Q: The target is a WG repeat-containing protein from the Bacteroidota/Chlorobiota group, possibly only one domain of it. Its sequence is: MQKLKLHEKPDKAVRRIRVIYIMMLFLVLFGCKGNETEINKTQNYYDVDSINSDYLLSFSVDNDSSGGTSYGYRNLHGEIVIPLGKYQQCFTDTFKNFAFVYDDMLTNSKVIAIDRNEKKLFDAYMFDNGPDWLEEGLFRIIRNGKIGYADENGFIVIEPIFECADQFEDGTARVALNCNLVKSENDPEHTSMESDSWFYIDQKGIKVK
The starting binder is a 69-residue minibinder: MKELTFEEFKERAKKEFEKFKEKKGRPPKDDDIILFEFPNAKGLTIRFKVPAKYADQAEVFYKLYLKVS

Co-folded model of the target and the binder:
């Protein structure tokens, strides 16, 4: 059985309900299109808890004497799925479809996104001391040294072909196919992206006029 | 350095909700992440990051705490 977000049900409701007693059981509904998505939604969509019921949550253990920290992921039933210490760092709190992890050996000293089978999806675009975050439904990723964009489910929506790319703002993002990183003249610790070929794309990756 | 009893574990969890409320100036919403910290008898601190909607699963978290302790 199940539990809840962005929404409720009998599940949640009962649910509501629940939090009080069980903490499970219900929707938001929306705009899917029939077929497999529709079928899947019929099963899970009316129950936000069902949609989120199979995700993992992070946990960690600090050794007070050594100062070392081990990270892991467990399911909603408390069962450990990714053992403590398998990756040196785990960045993603709620592991639904992907999680950002780091390890000298397993991720070749890079922060990468893994899926639920621990298969690599892409490299993280590092921004502000961590993996990029969702902005207007998309976040930057790196594959083969190029920047693209993935959605909240870890699907690449805009193929990684850009050498430089900004976060989305007001429905568009500035990108460049050819770009150089240049250190700031007044602050050598900061780099700026410089290109003669900047242009804007929409959230589908289509150039905007 | 003693192991937490289930009642002590639950009491600590309640304090984390209050800390969240004091810091945010509001009660937690379902998707807010609450950080729970639990020491054990071996000098380890076990931390769970939990969406508030799942925080009533104290027995589940206590079993995990014992397992990794």
């Amino acid at each position: 059985m199940q539990k809840l977000k962005l929404h409720e049900k009998p599940d949640k409701a009962v649910r509501r309900i629940r939090v009080i007693y069980i903490m499970m059981l219900f929707l938001v509904l929306f705009g899917c299109k029939g077929n497999e998505t529709e079928i899947n939604k019929t099963q899970n969509y009316y129950d936000v808890d069902s949609i989120n019921s199979d995700y993992l949550l992070s946990f960690s253990v600090d050794n007070d004497s050594s100062g070392g920290t081990s990270y892991g992921y467990r399911n909603l039933h408390g069962e450990i799925v990714i053992p403590l210490g398998k990756y040196q760092q785990c960045f993603t709190d709620t592991f639904k479809n992907f999680a950002f992890v780091y390890d000298d050996m397993l991720t070749n000293s890079k922060v990468i996104a893994i899926d639920r089978n621990e298969k690599k999806l892409f490299d993280a675009y590092m921004f502000d001391n961590g993996p990029d975050w969702l902005e207007e439904g998309l976040f930057r990723i790196i594959r083969n040294g190029k920047i693209g964009y993935a959605d909240e489910n870890g699907f690449i929506v805009i193929e990684p072909i850009f050498e430089c790319a900004d976060q989305f703002e007001d429905g568009t993002a500035r990108v460049a196919l050819n770009c150089n990183l240049v250190k700031s003249e007044n602050d050598p610790e900061h780099t700026s992206m410089e290109s003669d070929s900047w242009f804007y794309i929409d959230q589908k990756g289509i150039k905007v006029k | 350095m003693k192991e937490l009893t289930f009642e002590e574990f639950k009491e600590r969890a309640k304090k984390e909700f209050e800390k969240f409320k004091e810091k945010k100036g509001r009660p937690p919403k379902d998707d807010d992440i609450i950080l729970f910290e639990f020491p054990n008898a071996k000098g380890l601190t076990i931390r769970f990051k939990v969406p508030a909607k799942y925080a009533d699963q104290a027995e589940v978290f206590y079993k995990l705490y014992l397992k990794v302790s």
How does this design sit on the target?

A: It uses a strand and a helix. The binder's second strand lies along a target strand, with backbone hydrogen bonds from Gly43, Thr45 and Arg47 to target Asp64, Asp62 and Ser60. Between them, Leu44, Ile46 and Phe48 pack against target Val61, Asn63 and Phe59. Arg47 and Lys49 form salt bridges with target Asp62 and Asp93, and Pro51 rests on target Leu57. In the loop that follows, Tyr54 meets target Leu76. The binder's second helix then places Val60, Phe61, Leu64 and Val68 over target His77, Arg74, Ile80 and Leu84. All of this, poses and rankings alike, is calculated, and only experiments could confirm it.

Q: Take Ile46Trp first, a much larger aromatic side chain in the middle of the binder's strand. How does that variant compare with the starting design?

A: Computed binding goes down sharply, so the starting design remains the incumbent. Ile46 packs on target Val61; with Trp46, the model no longer settles on a placement it trusts, so there are no new contacts to read. A likely reason is size: the indole is far bulkier than the side chain it replaces.

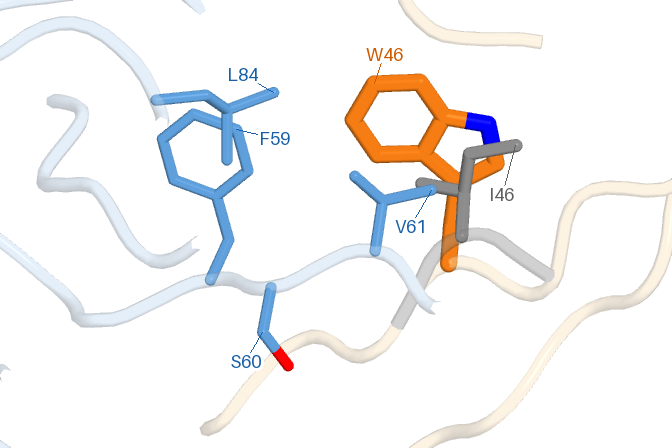
Close-up of Ile46Trp with target Phe59, Ser60, Val61 and Leu84; the old side chain is gray, the new one orange and the target's residues blue. Dashes in these pictures mark polar contacts in a single prediction; the text counts only contacts that most of the models share.

Q: What about Leu64Asp, which puts a negative charge on the helix?

A: It is a poorer predicted binder than the incumbent, which stays unchanged. Leu64 packs on target Arg74 and Ile80. Asp64 keeps Arg74 and adds a salt bridge to it, but loses Ile80. The pose also shifts: Phe48 gains contact with Arg74, while Tyr54 loses Leu76. The new charge pair apparently doesn't repay giving up a greasy side chain here.

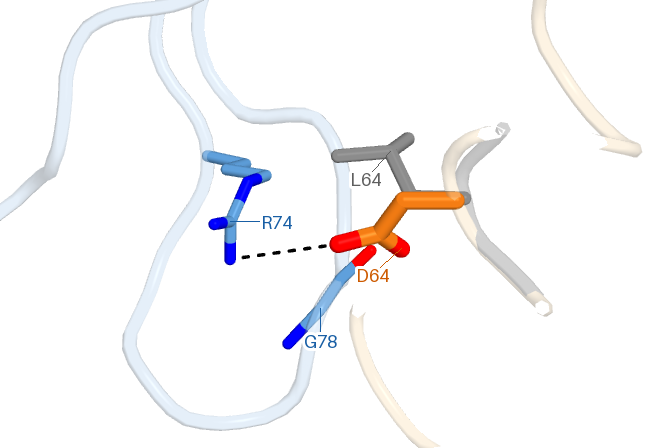
Close-up of Leu64Asp with target Arg74 and Gly78.

Q: And Asp30Tyr, in a binder loop, trading a charge for an aromatic ring?

A: The calculation disfavors it, and the starting design stays in place. Neither Asp30 nor Tyr30 holds a steady contact with the target, so the contacts don't explain the drop.

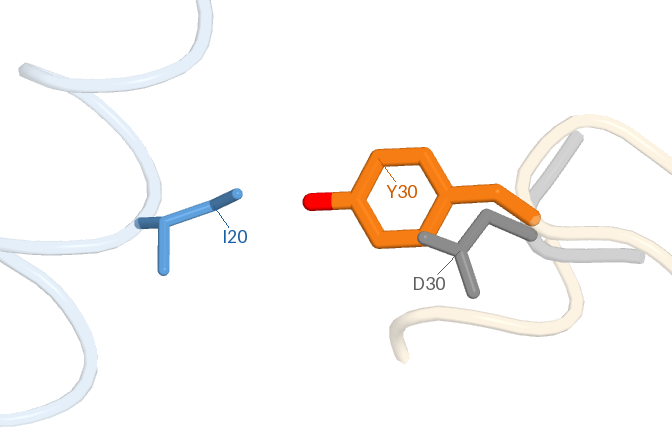
Close-up of Asp30Tyr with target Ile20.

Q: Gln57Leu swaps a polar side chain for a greasy one, in the loop just before the second helix. Where does it land?

A: Below the incumbent: predicted binding is weaker, and Gln57 is kept. Both Gln57 and Leu57 only graze target Leu76. The pose moves somewhat, but nothing in the listed contacts accounts for the loss.

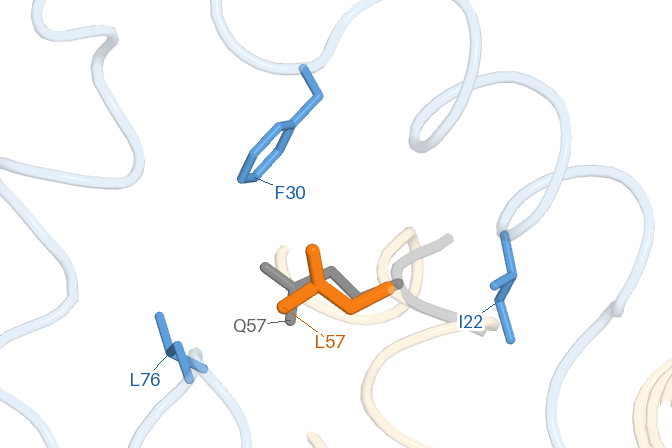
Close-up of Gln57Leu with target Ile22, Phe30 and Leu76.

Q: Lys49Arg keeps the positive charge on the strand and changes the group that carries it. Is that an even trade?

A: Not by this calculation: the variant is far inferior by the score, and Lys49 stays. In the incumbent, Lys49 packs on target Asp93 and forms a salt bridge with it. With Arg49, the model finds no dependable pose. Charge alone evidently doesn't settle the matter, since both side chains are positive, and without a pose the cause remains open.

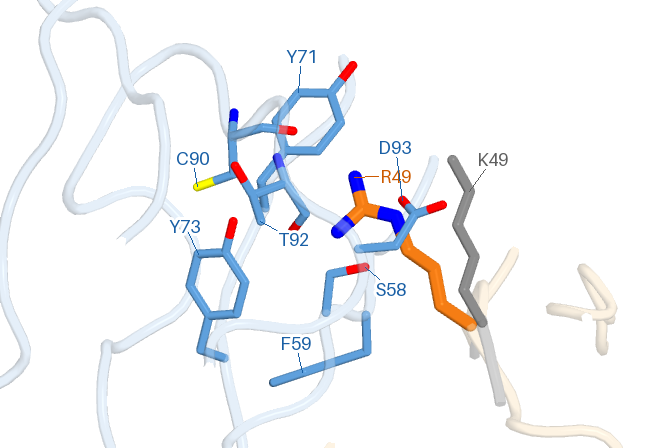
Close-up of Lys49Arg with target Ser58, Phe59, Tyr71, Tyr73, Cys90, Thr92 and Asp93.

Q: Asp56Met replaces a loop charge with a long, greasy side chain. What does that do?

A: Predicted binding is much weaker, and the incumbent is still the starting design. Asp56 has no steady target contact to lose, yet with Met56 the modelled complex has no reliable placement. The contacts offer no explanation.

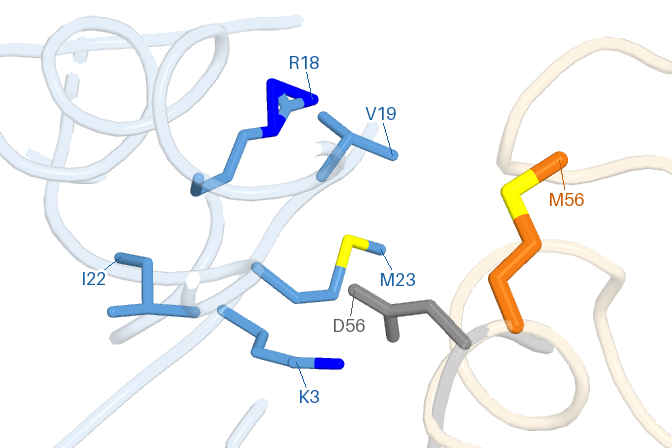
Close-up of Asp56Met with target Lys3, Arg18, Val19, Ile22 and Met23.

Q: Back at position 57, Gln57Glu adds a negative charge at nearly the same size. What changes?

A: Practically nothing: computed binding is level with the incumbent, and Gln57 is retained. The pose shifts, but Glu57 grazes target Leu76 just as Gln57 does. So slight a contact fits a swap of little consequence.

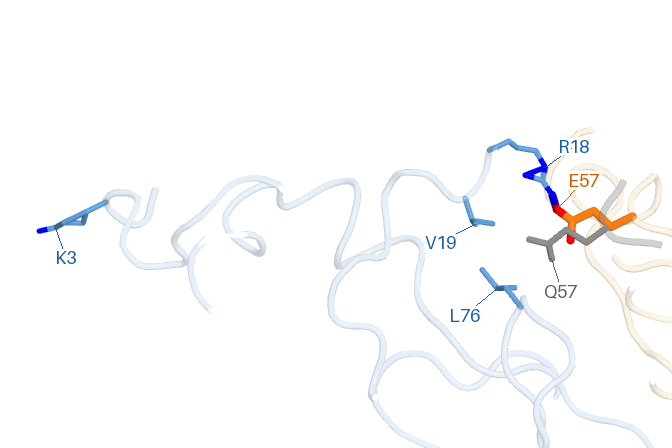
Close-up of Gln57Glu with target Lys3, Arg18, Val19 and Leu76.

Q: Tyr54Phe removes one hydroxyl from the loop's aromatic ring. How does it rank?

A: It is a better predicted binder and becomes the new incumbent. Tyr54 packs on target Leu76 alone, whereas Phe54 packs on Tyr55, Leu57 and Leu76. The pose shifts, and Ile46 loses its contact with target Val61, evidently without cancelling the gain. Phe is less polar than Tyr, which plausibly suits a site lined by two leucines and an aromatic ring.

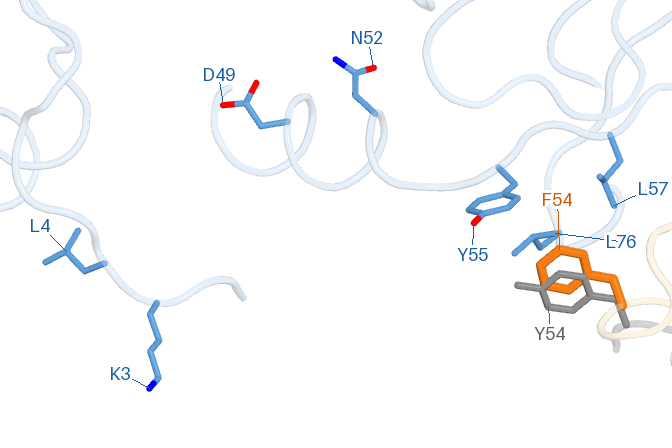
Close-up of Tyr54Phe with target Lys3, Leu4, Asp49, Asn52, Tyr55, Leu57 and Leu76.

Q: With Phe54 carried forward, consider Leu64Val, a slightly shorter greasy side chain on the helix. What happens?

A: The calculation favors it, so the incumbent now carries Tyr54Phe + Leu64Val. Before the change, Leu64 packs on target Phe59, Arg74 and Ile80; Val64 keeps the first two and exchanges Ile80 for Gly78. As the pose shifts, Lys63 packs on Gly78 and hydrogen-bonds to the backbone of His77, while Lys67 hydrogen-bonds to the backbone of Gly78. Perhaps the smaller side chain lets the helix settle differently while the site stays greasy.

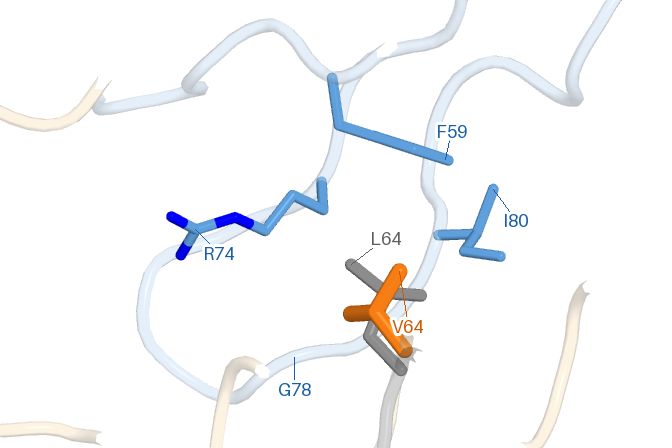
Close-up of Leu64Val with target Phe59, Arg74, Gly78 and Ile80.

Q: On that background, Pro51Gly strips the side chain at the end of the strand. Does the design hold up?

A: Computed binding goes down, and the incumbent keeps Pro51. Pro51 packs on target Leu57; Gly51 makes no steady contact. In the shifted pose Val68 gains target Phe59, but Arg47 no longer packs on Asp62. The simplest inference is that glycine has no side chain with which to cover Leu57.

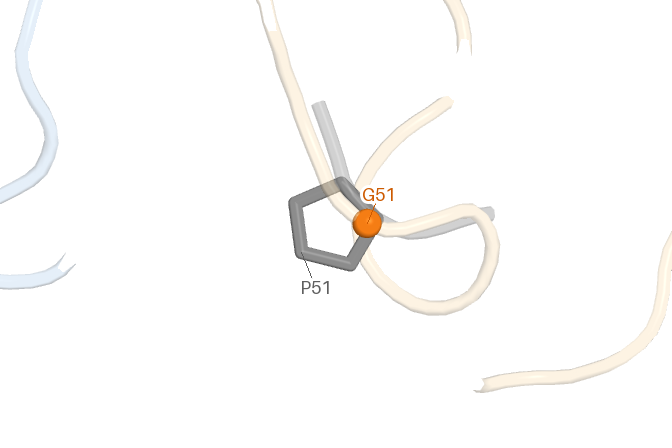
Close-up of Pro51Gly, with no target residue near enough to be drawn.

Q: Phe54Ser puts a small polar side chain at the loop position that now holds Phe. What is the result?

A: The variant is inferior by the score, so Phe54 remains. In the incumbent, Phe54 packs on target Tyr55 and Leu76. Ser54 gains a hydrogen bond to Tyr55 but loses the packing. A small hydroxyl probably can't stand in for a large greasy ring beside Leu76.

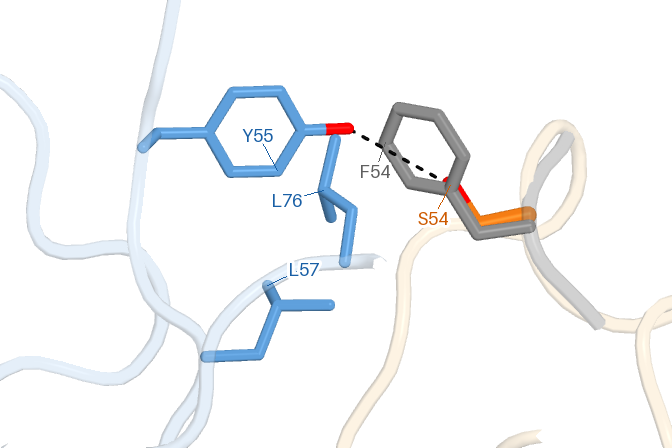
Close-up of Phe54Ser with target Tyr55, Leu57 and Leu76.

Q: Lys67Ser shortens a helix side chain and removes its charge. How much does that matter?

A: Hardly at all: the variant and the incumbent are rated about equal, and Lys67 stays. Lys67 hydrogen-bonds to the backbone of target Gly78 and packs on Ile80; Ser67 only skims Ile80. Nearby, Val50 takes up contact with target Leu57 as Pro51 gives it up. The lysine's contacts seem to add little to predicted binding.

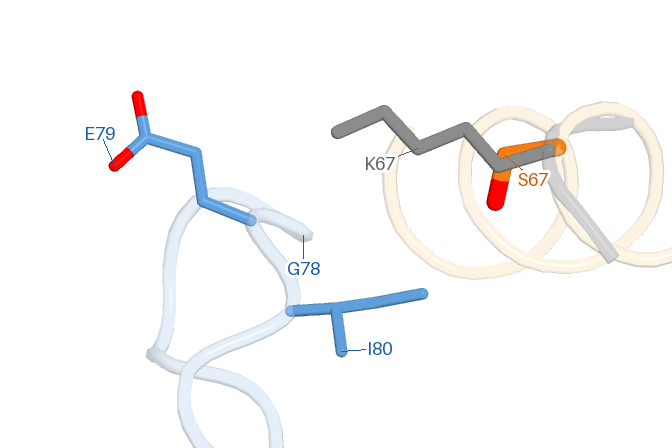
Close-up of Lys67Ser with target Gly78, Glu79 and Ile80.

Q: What of Phe48Leu, which keeps a greasy side chain on the strand but loses the ring?

A: It is a much poorer predicted binder, and Phe48 stays. Phe48 packs on target Phe59; with Leu48, the model can't place the complex with any assurance. Leucine is smaller and not aromatic, so it may not fill the space against Phe59 as well.

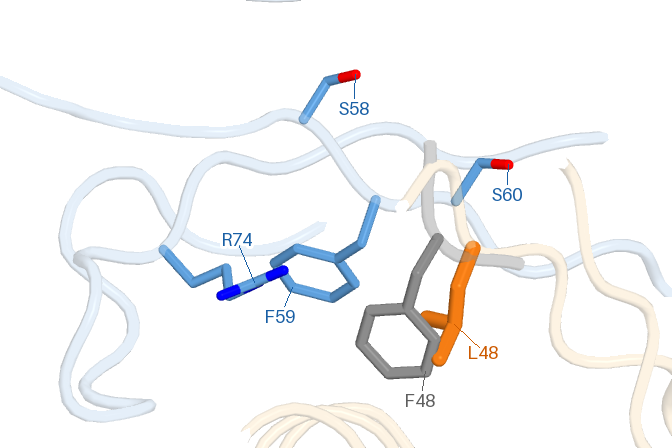
Close-up of Phe48Leu with target Ser58, Phe59, Ser60 and Arg74.

Q: Gly43Thr gives a side chain to a strand position that has none. What does it bring?

A: No real change in computed binding, so the incumbent keeps Gly43. The backbone hydrogen bond to target Asp64 survives, and Thr43 adds one to Ser65. Elsewhere, Lys53 gains a hydrogen bond to target Tyr55, and Val68 packs on Val61. These extra contacts don't lift the ranking, a reminder that a longer contact list isn't automatically a better interface.

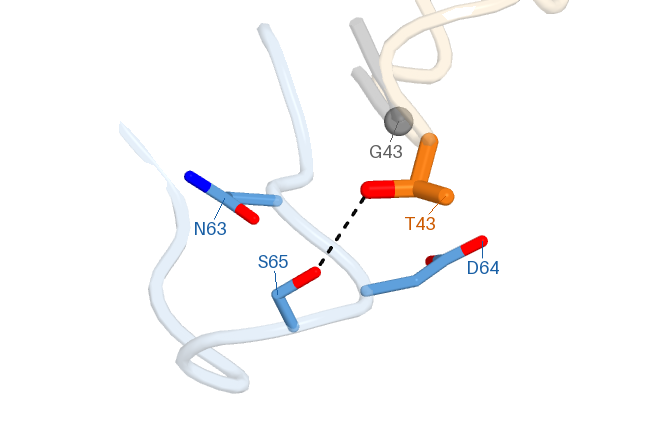
Close-up of Gly43Thr with target Asn63, Asp64 and Ser65.

Q: Position 57 once more: Gln57Trp introduces a large aromatic. Where does it go?

A: It goes to a new neighbor, and predicted binding is weaker; Gln57 stays. Gln57 merely brushes target Leu76, while Trp57 packs on target Ile51 in a shifted pose. Why a fuller contact should score lower isn't clear from the contacts.

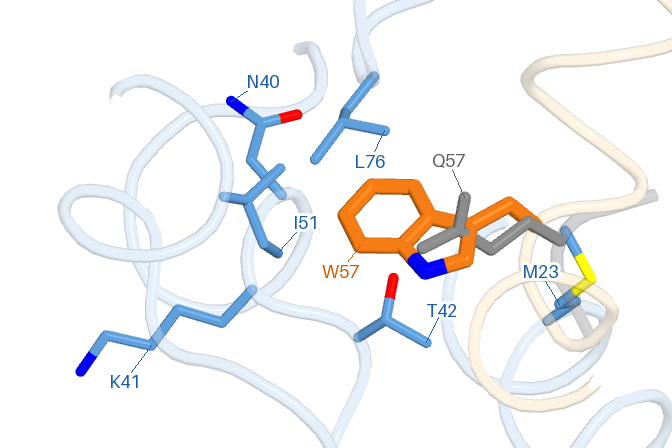
Close-up of Gln57Trp with target Met23, Asn40, Lys41, Thr42, Ile51 and Leu76.

Q: And Val64His, a polar ring at the helix position that now holds Val?

A: The calculation strongly disfavors it, and Val64 is kept. Val64 packs on target Phe59, Arg74 and Gly78. His64 keeps the first two and hydrogen-bonds to Arg74, but loses Gly78. In the shifted pose, Lys63 loses its contacts with His77 and Gly78, and Lys67 its bond to Gly78. Phe48 gains Arg74, and Lys49 gains a backbone hydrogen bond with Ser58. As with Asp64, a polar partner for Arg74 seems a poor substitute for a greasy side chain.

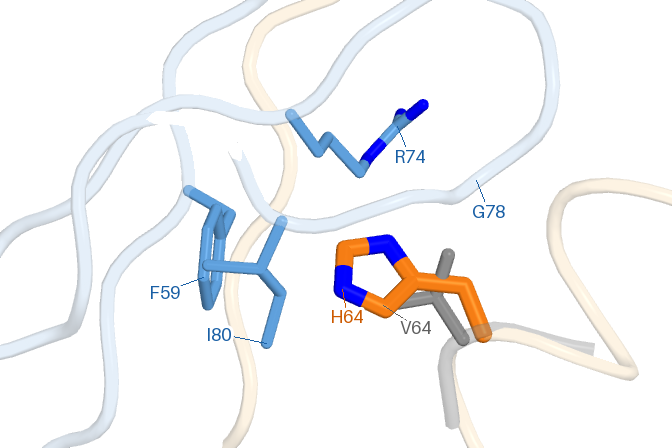
Close-up of Val64His with target Phe59, Arg74, Gly78 and Ile80.

Q: Which design stands at the end?

A: The starting design with Tyr54Phe + Leu64Val, which ranks far above the start by the calculation. Its sequence is: MKELTFEEFKERAKKEFEKFKEKKGRPPKDDDIILFEFPNAKGLTIRFKVPAKFADQAEVFYKVYLKVS

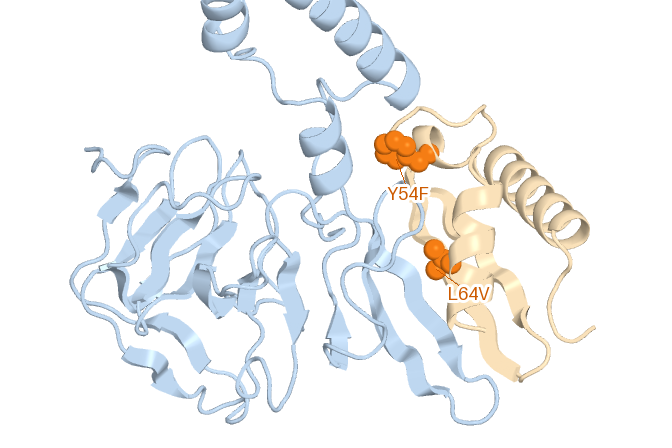
The whole final complex, with the target pale blue, the binder pale orange and the side chains that differ from the start shown as orange spheres.

Q: So what does this target want from a binder?

A: The predictions favor a strand laid along target residues 58 to 64, backed by a greasy helix face. On the strand, keep Phe48 against target Phe59, Lys49 by Asp93 and Pro51 on Leu57; every replacement tried there ranks lower. Avoid Trp at position 46. Arg47, paired with Asp62, looks valuable but is untested.

In the loop, position 54 favors a greasy aromatic: Phe ranks above Tyr, and Ser falls below Phe. On the helix, position 64 favors a compact greasy side chain: Val ranks above Leu, while Asp and His do worse despite new bonds to Arg74. Positions 43 and 67 look tolerant, at least of Thr and Ser respectively. Changes away from the main contacts still carry risk: Tyr30 and Met56 both lower the ranking, and at position 57 Glu is neutral while Leu and Trp are disfavored, for reasons the contacts don't reveal.